Engineer: The target is spore coat protein Z from Bacillales, possibly one domain of it: MSLFDDNHGHKTQKCNKCDGCACDTLRNLDPGRRVTINIVGVALPLGPVTFACFDPETCCATFISQASTSGAVTVVDCRDIASISVTPL

The starting nanobody, numbered sequentially like the target, is: EVQLQASGGGLVQAGGSLRLSCAASRSISSMIAMGWYRQAPGKQRELVASIFQDGFTNYPDSVKGRFAISRDNAENTVYLQMNSLKPEDTAVYYCNTFDGRNNDFWGQGTQVTVSS

Modelled complex:
């Protein structure tokens, strides 16, 4: 391998695989906010639930309801989210 | 791929109760949502209960307060407790799972008949 090929040895966000309004919204949403989401292919919404975290490497968004027992969460690919309603503070 | 087996249907008098079971061939703890649907003769299939991976449940107004969905991850089974049954609840009941990206699986239906 030539030293010339190593000049740019890391990639930044040149190709955003988690693209779309829901993914962008979750990327900027504070953990702990209450939301209601509609998932493509699921007839009734999920929520109100708590947004826990978003992983931009996998596009996985994690949600927890008050009904959750001991660490149970719902994980949804943000590209499968049709809409997000964020409950006002 | 998930194989689902629904059971527990039968004949019951109005005001009575039934519990349906839906056994899955693999772990249900990772499925985004599981649900129960029903279809009466001449009608469209309709969702009557859903349960999400985190335990959140949702119901249409027609059954809210009368039906309760639950799951047992250790038994890989989802249940539908149906109380205060009415003749209009008569239908074939189906369970399904939803695992994202149009990847849903359906079980065989079980007949519920509510006599007046």

Analyst: All structures and binding effects here are computed estimates that experiments would need to confirm.

Engineer: The first round is D54Y/F98R/R101Y. How does it fare?

Analyst: It comes out far behind in the prediction. In the starting binder, D54 in CDR2 hydrogen-bonds to target S65 and T74. In CDR3, F98 rests against target G41 and V42, and R101 forms salt bridges with target D77 and D80. The variant has no reliable placement, so its contacts are unknown, but putting a charge on a nonpolar patch while removing salt bridges is plausibly costly.

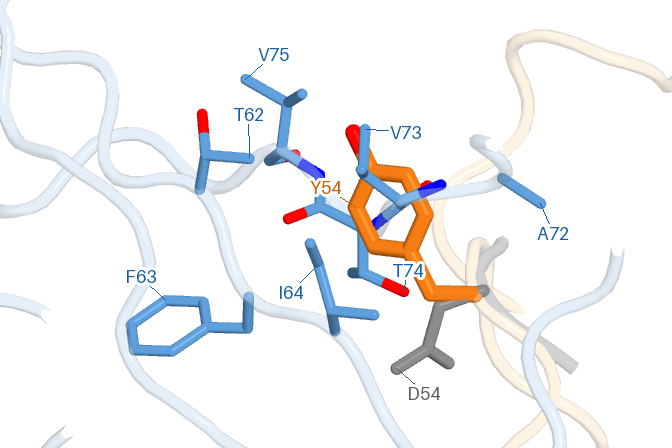
D54Y laid onto the earlier pose near target V73 and T74, with the old side chain gray, the new one orange and target residues blue. The close-ups each come from a single predicted structure, whose polar contacts are dashed; some don't hold up in repeat predictions, and the text doesn't count them.

Engineer: What about Q53L/F56Y/D104N?

Analyst: That ranks far lower, with no dependable binding arrangement. The binder's Q53 hydrogen-bonds to the backbone of target V75, which a leucine side chain cannot do. F56 lies against target L46, G47, V49 and S65, while D104 makes no lasting contact. The mutations come together, so I can't single one out.

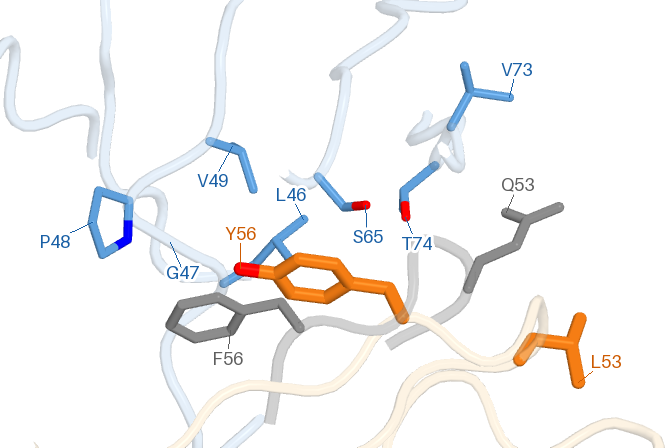
F56Y and Q53L with target L46, G47, V73 and T74.

Engineer: And G55P/Y59K, both in CDR2?

Analyst: The predicted effect is strongly negative, and the pose becomes uncertain. G55 only grazes target S65 and A67, and Y59 grazes target L44, so lost contacts explain little. Proline may distort a turn that needs glycine's flexibility.

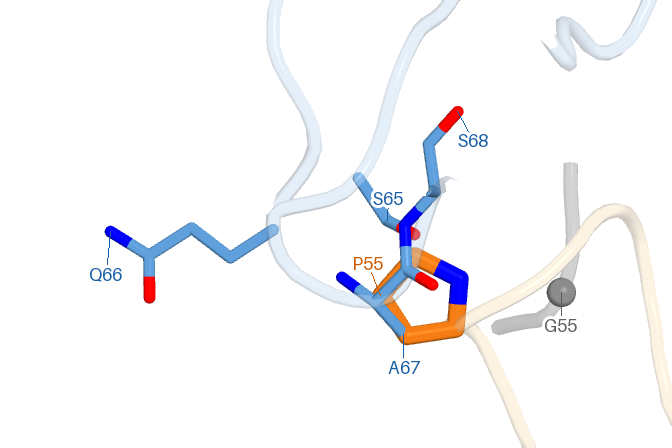
G55P laid onto the earlier pose beside target S65 and A67.

Engineer: What does F56L/F98W do?

Analyst: It ranks lower, and its placement is unclear. Leucine takes away the flat ring next to target L46 and G47, while tryptophan brings a larger one to target G41 and V42. Both remain hydrophobic, so I suspect shape matters at one or both sites.

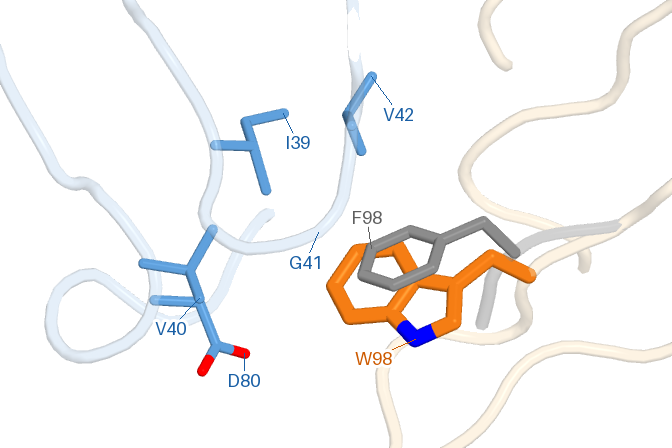
F98W laid onto the earlier pose near target V40, G41 and V42.

Engineer: How does F52W/D54W/R101I compare?

Analyst: It falls far behind in the prediction, without a settled pose. The binder's F52 nestles against target V42, P45 and L46, and tryptophans at both 52 and 54 may overcrowd CDR2. Isoleucine also cannot replace R101's pairing with target D77 and D80.

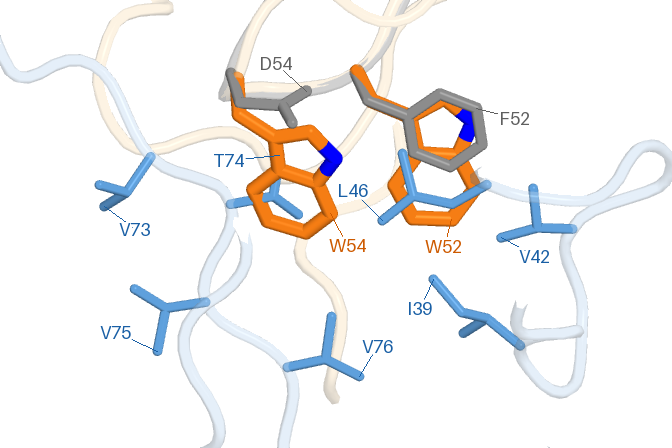
D54W and F52W laid onto the earlier pose near target V42, L46 and T74.

Engineer: Next is D54M/G55Y.

Analyst: This pair ranks much lower and cannot be placed with confidence. Methionine lacks the carboxylate D54 offers around target S65 and T74, and tyrosine adds a ring where glycine has no side chain. Either could upset the CDR2 turn.

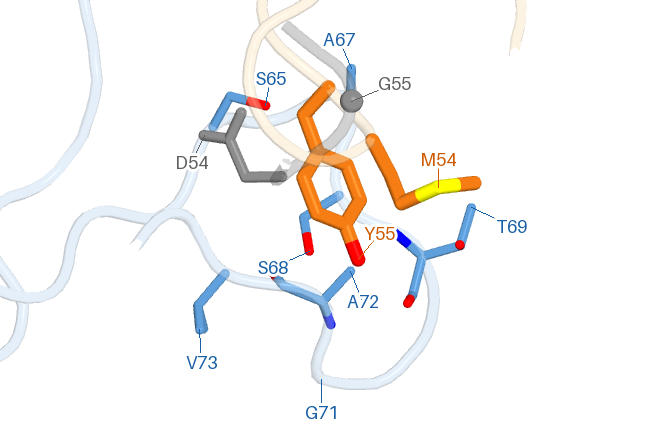
D54M and G55Y laid onto the earlier pose beside target S65, A67 and S68.

Engineer: What happens with I32L/F98Y/D99L?

Analyst: It comes out ahead in the prediction and becomes the working design. Y98 keeps the ring against target G41 and V42 and adds a hydrogen bond to the backbone of target V40. In CDR1, I32 only brushed target I39 and T74 through V76, whereas L32 sits firmly against I39. Position 99 has no persistent contact before or after. The new bond and closer packing are plausible contributors, though neither is isolated.

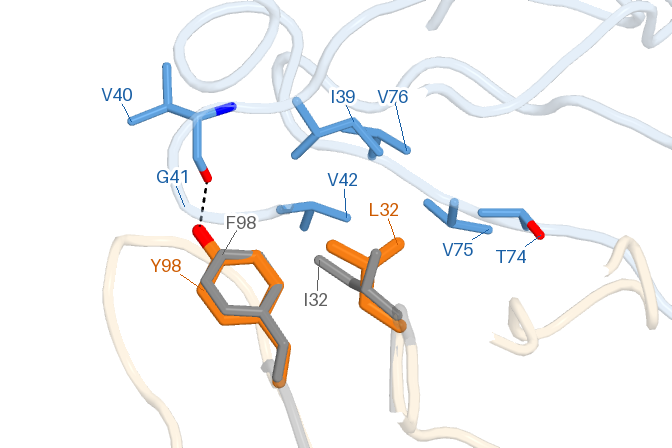
F98Y and I32L with target I39, V40, G41 and V42.

Engineer: From that design, what about G55S/F56L/Y98F?

Analyst: The predicted effect is heavily negative, leaving no trustworthy pose. Y98F removes the hydroxyl that can reach target V40, F56L gives up the ring by target L46, and serine may restrict the turn at binder position 55.

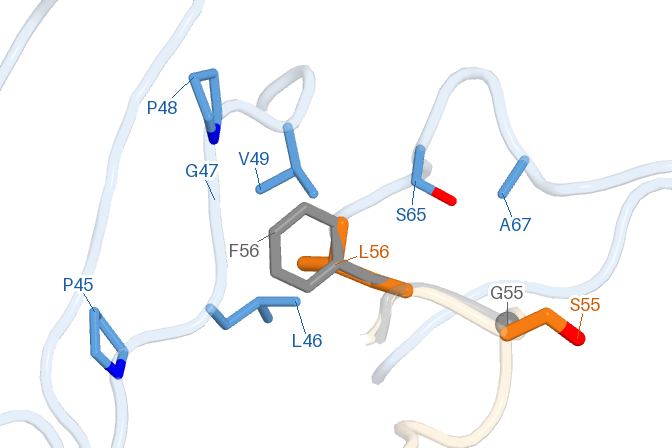
F56L and G55S laid onto the earlier pose near target L46, G47 and S65.

Engineer: And L32V/Q53D/Y98F?

Analyst: It ranks far below the working design, and its contacts are unresolved. Valine shortens the side chain facing target I39, and Y98 loses its hydroxyl. Aspartate is shorter than Q53 and cannot donate a hydrogen bond, so it may fail to engage the backbone of target V75.

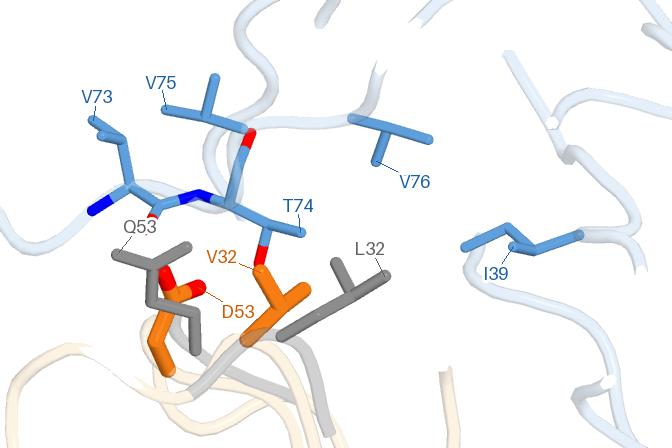
Q53D and L32V laid onto the earlier pose near target I39, T74 and V75.

Engineer: Where does F52L/Q53L/Y98F land?

Analyst: Far behind in the prediction, with no firm placement. F52 now contacts target I39 as well as V42, P45 and L46, and leucine may underfill that space. The other mutations strip polar groups that face the target backbone at V75 and V40.

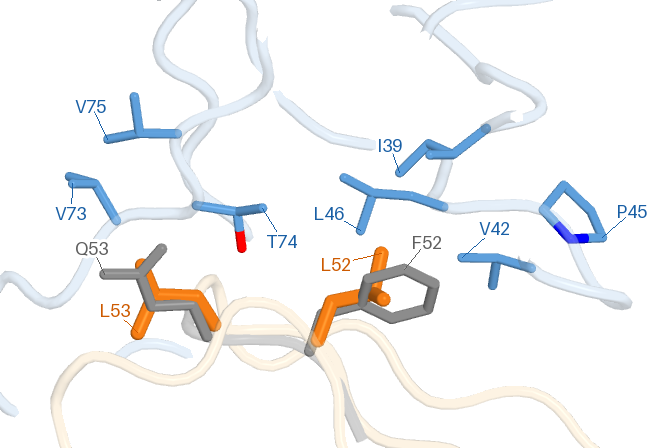
F52L and Q53L laid onto the earlier pose near target V42, L46 and V75.

Engineer: What is the result for S50F/F56L?

Analyst: It ranks much lower, and the arrangement is unreliable. The binder's S50 lightly touches target L44, which binder L47, in the framework, and N58 already contact, so there may be no room for a ring. F56L recurs too, though always in company, so its own cost is unknown.

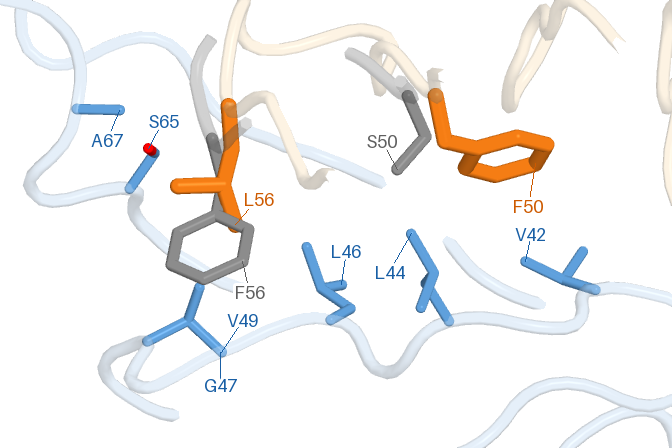
F56L and S50F with target V42, L44 and L46.

Engineer: How about F52D/Y98H?

Analyst: The predicted effect is large and negative, with no clear pose. Aspartate would put a charge among target I39, V42, P45 and L46, where shedding water is likely expensive. Histidine is shorter than tyrosine and may not reach target V40.

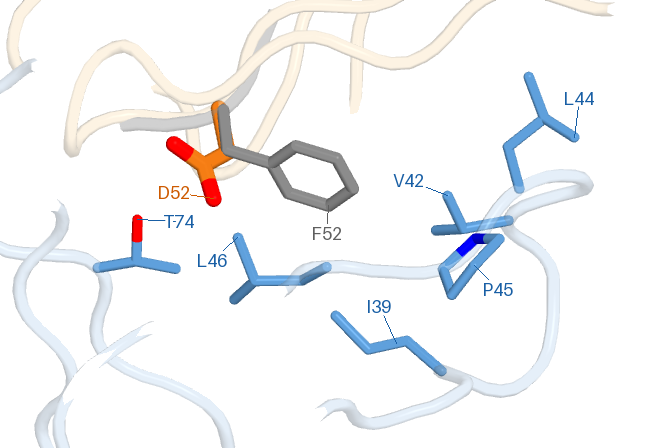
F52D laid onto the earlier pose among target I39, V42, P45 and L46.

Engineer: What comes of L32V/F56Y?

Analyst: It comes out far ahead in the prediction and becomes the working design. Y56 keeps the contacts with target L46, G47 and S65, gives up V49, and gains a hydrogen bond to the G47 backbone. V32 only skims target I39 and T74 through V76.

Neighbors shift too. Binder A33 now meets target V42, D54 trades its packing on target T74 for S68 and A72, and Y98 leaves target G41. The smaller valine may let the loops reseat while the new hydroxyl anchors them, but I can't divide the credit. Both mutations appeared earlier in low-ranking combinations, so a poor combination need not condemn each member.

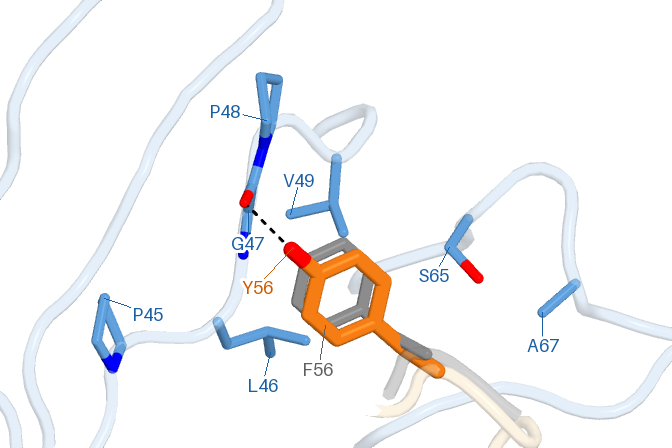
F56Y with target L46, G47, V49 and S65.

Engineer: On that background, what about D54E/G55V/G100S?

Analyst: It ranks far lower and has no dependable placement. Glutamate keeps D54's charge, but its extra length may misalign the hydrogen bonds to target S65 and T74. G55 and G100 just brush target A67 and D80, respectively, so any cost there may lie in loop shape.

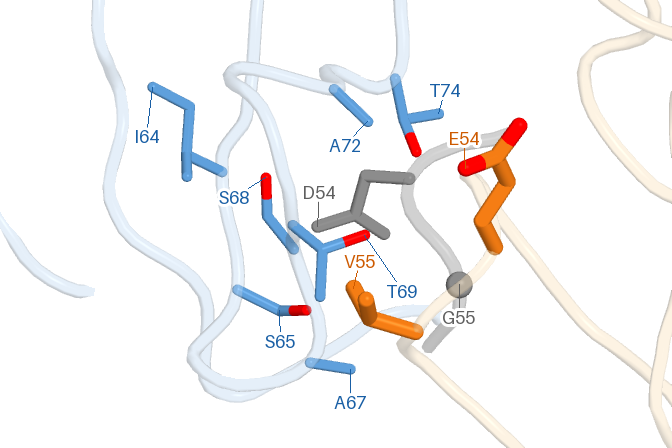
D54E and G55V laid onto the earlier pose near target S65, A67 and T74.

Engineer: And F52Y/G100L/R101Y?

Analyst: The prediction puts it far behind, with the pose in doubt. R101Y forfeits the salt bridges to target D77 and D80, which may outweigh any relief from repulsion by nearby target R79. F52Y brings a hydroxyl into a hydrophobic patch, and G100L could constrain CDR3.

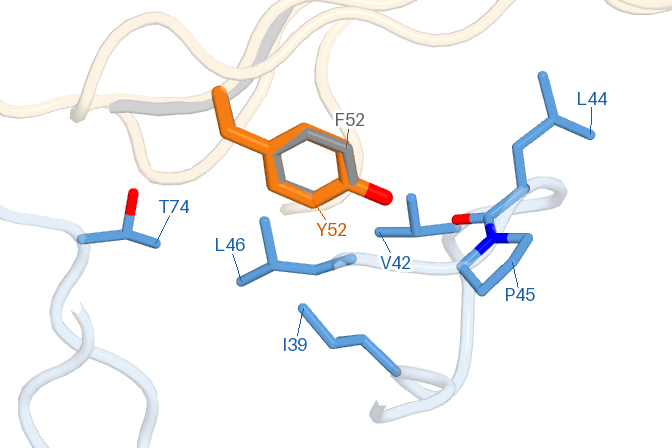
F52Y laid onto the earlier pose among target I39, V42, P45 and L46.

Engineer: How does Q53D/Y98F do?

Analyst: Its predicted effect is strongly negative, and no reliable complex emerges. In the working design, Y98 lies against target I39 and V42 and hydrogen-bonds to both the V40 backbone and D80, so its hydroxyl probably matters. Yet the starting design has a defined interface with F98, and Q53D, facing target V75, could explain much of the drop.

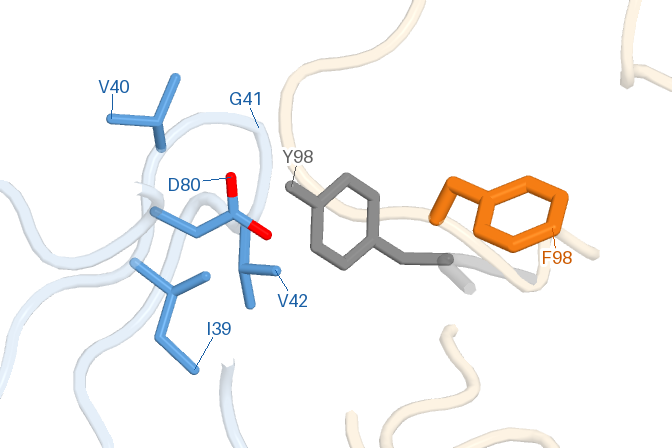
Y98F laid onto the earlier pose near target V40, V42 and D80.

Engineer: What about F52D/Y56I?

Analyst: It ranks far lower, again without a credible pose. Aspartate puts a charge on the hydrophobic patch around target V42, and isoleucine offers neither a ring for target L46 nor a hydroxyl for G47. Either could be responsible.

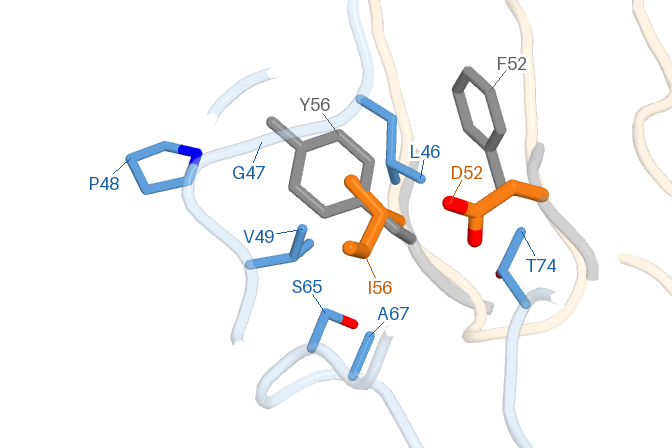
Y56I and F52D laid onto the earlier pose near target L46, G47 and T74.

Engineer: Which design is best overall?

Analyst: The one carrying I32V/F56Y/F98Y/D99L, which ranks far higher than the start and has a confidently predicted interface: EVQLQASGGGLVQAGGSLRLSCAASRSISSMVAMGWYRQAPGKQRELVASIFQDGYTNYPDSVKGRFAISRDNAENTVYLQMNSLKPEDTAVYYCNTYLGRNNDFWGQGTQVTVSS

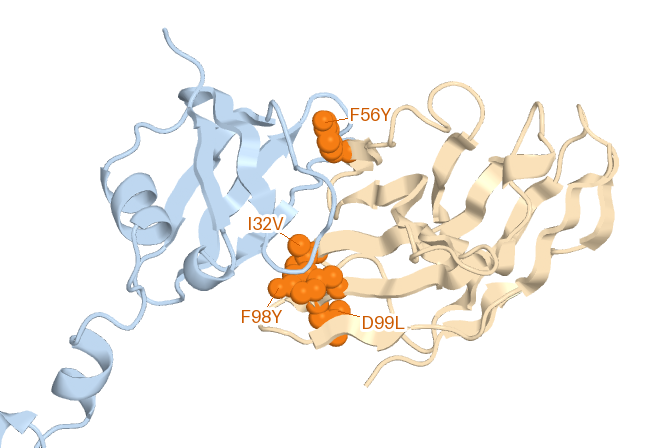
The whole final complex, with the target pale blue, the binder pale orange and side chains that differ from the start as orange spheres.

Engineer: So what does this target want from a binder?

Analyst: The predictions favor hydrophobic cover for target I39 and the V42 to L46 loop, centered on binder F52 and supported by A33 and L47. They favor tyrosines at binder positions 56 and 98, whose rings pack while their hydroxyls can reach the backbone of target G47 and V40. Valine suits position 32, at least alongside Y56.

Polar contacts complete the modelled interface: binder Q53 and D54 along target S65, T74 and V75, N58 at the target P45 backbone, and a positive R101 beside target D77 and D80.

The predictions disfavor combinations that replace F52, Q53, D54, G55 or R101, add bulk at 50, or remove the ring at 56. Since every round changes several residues, these are patterns across combinations, and each mutation's own effect remains an inference.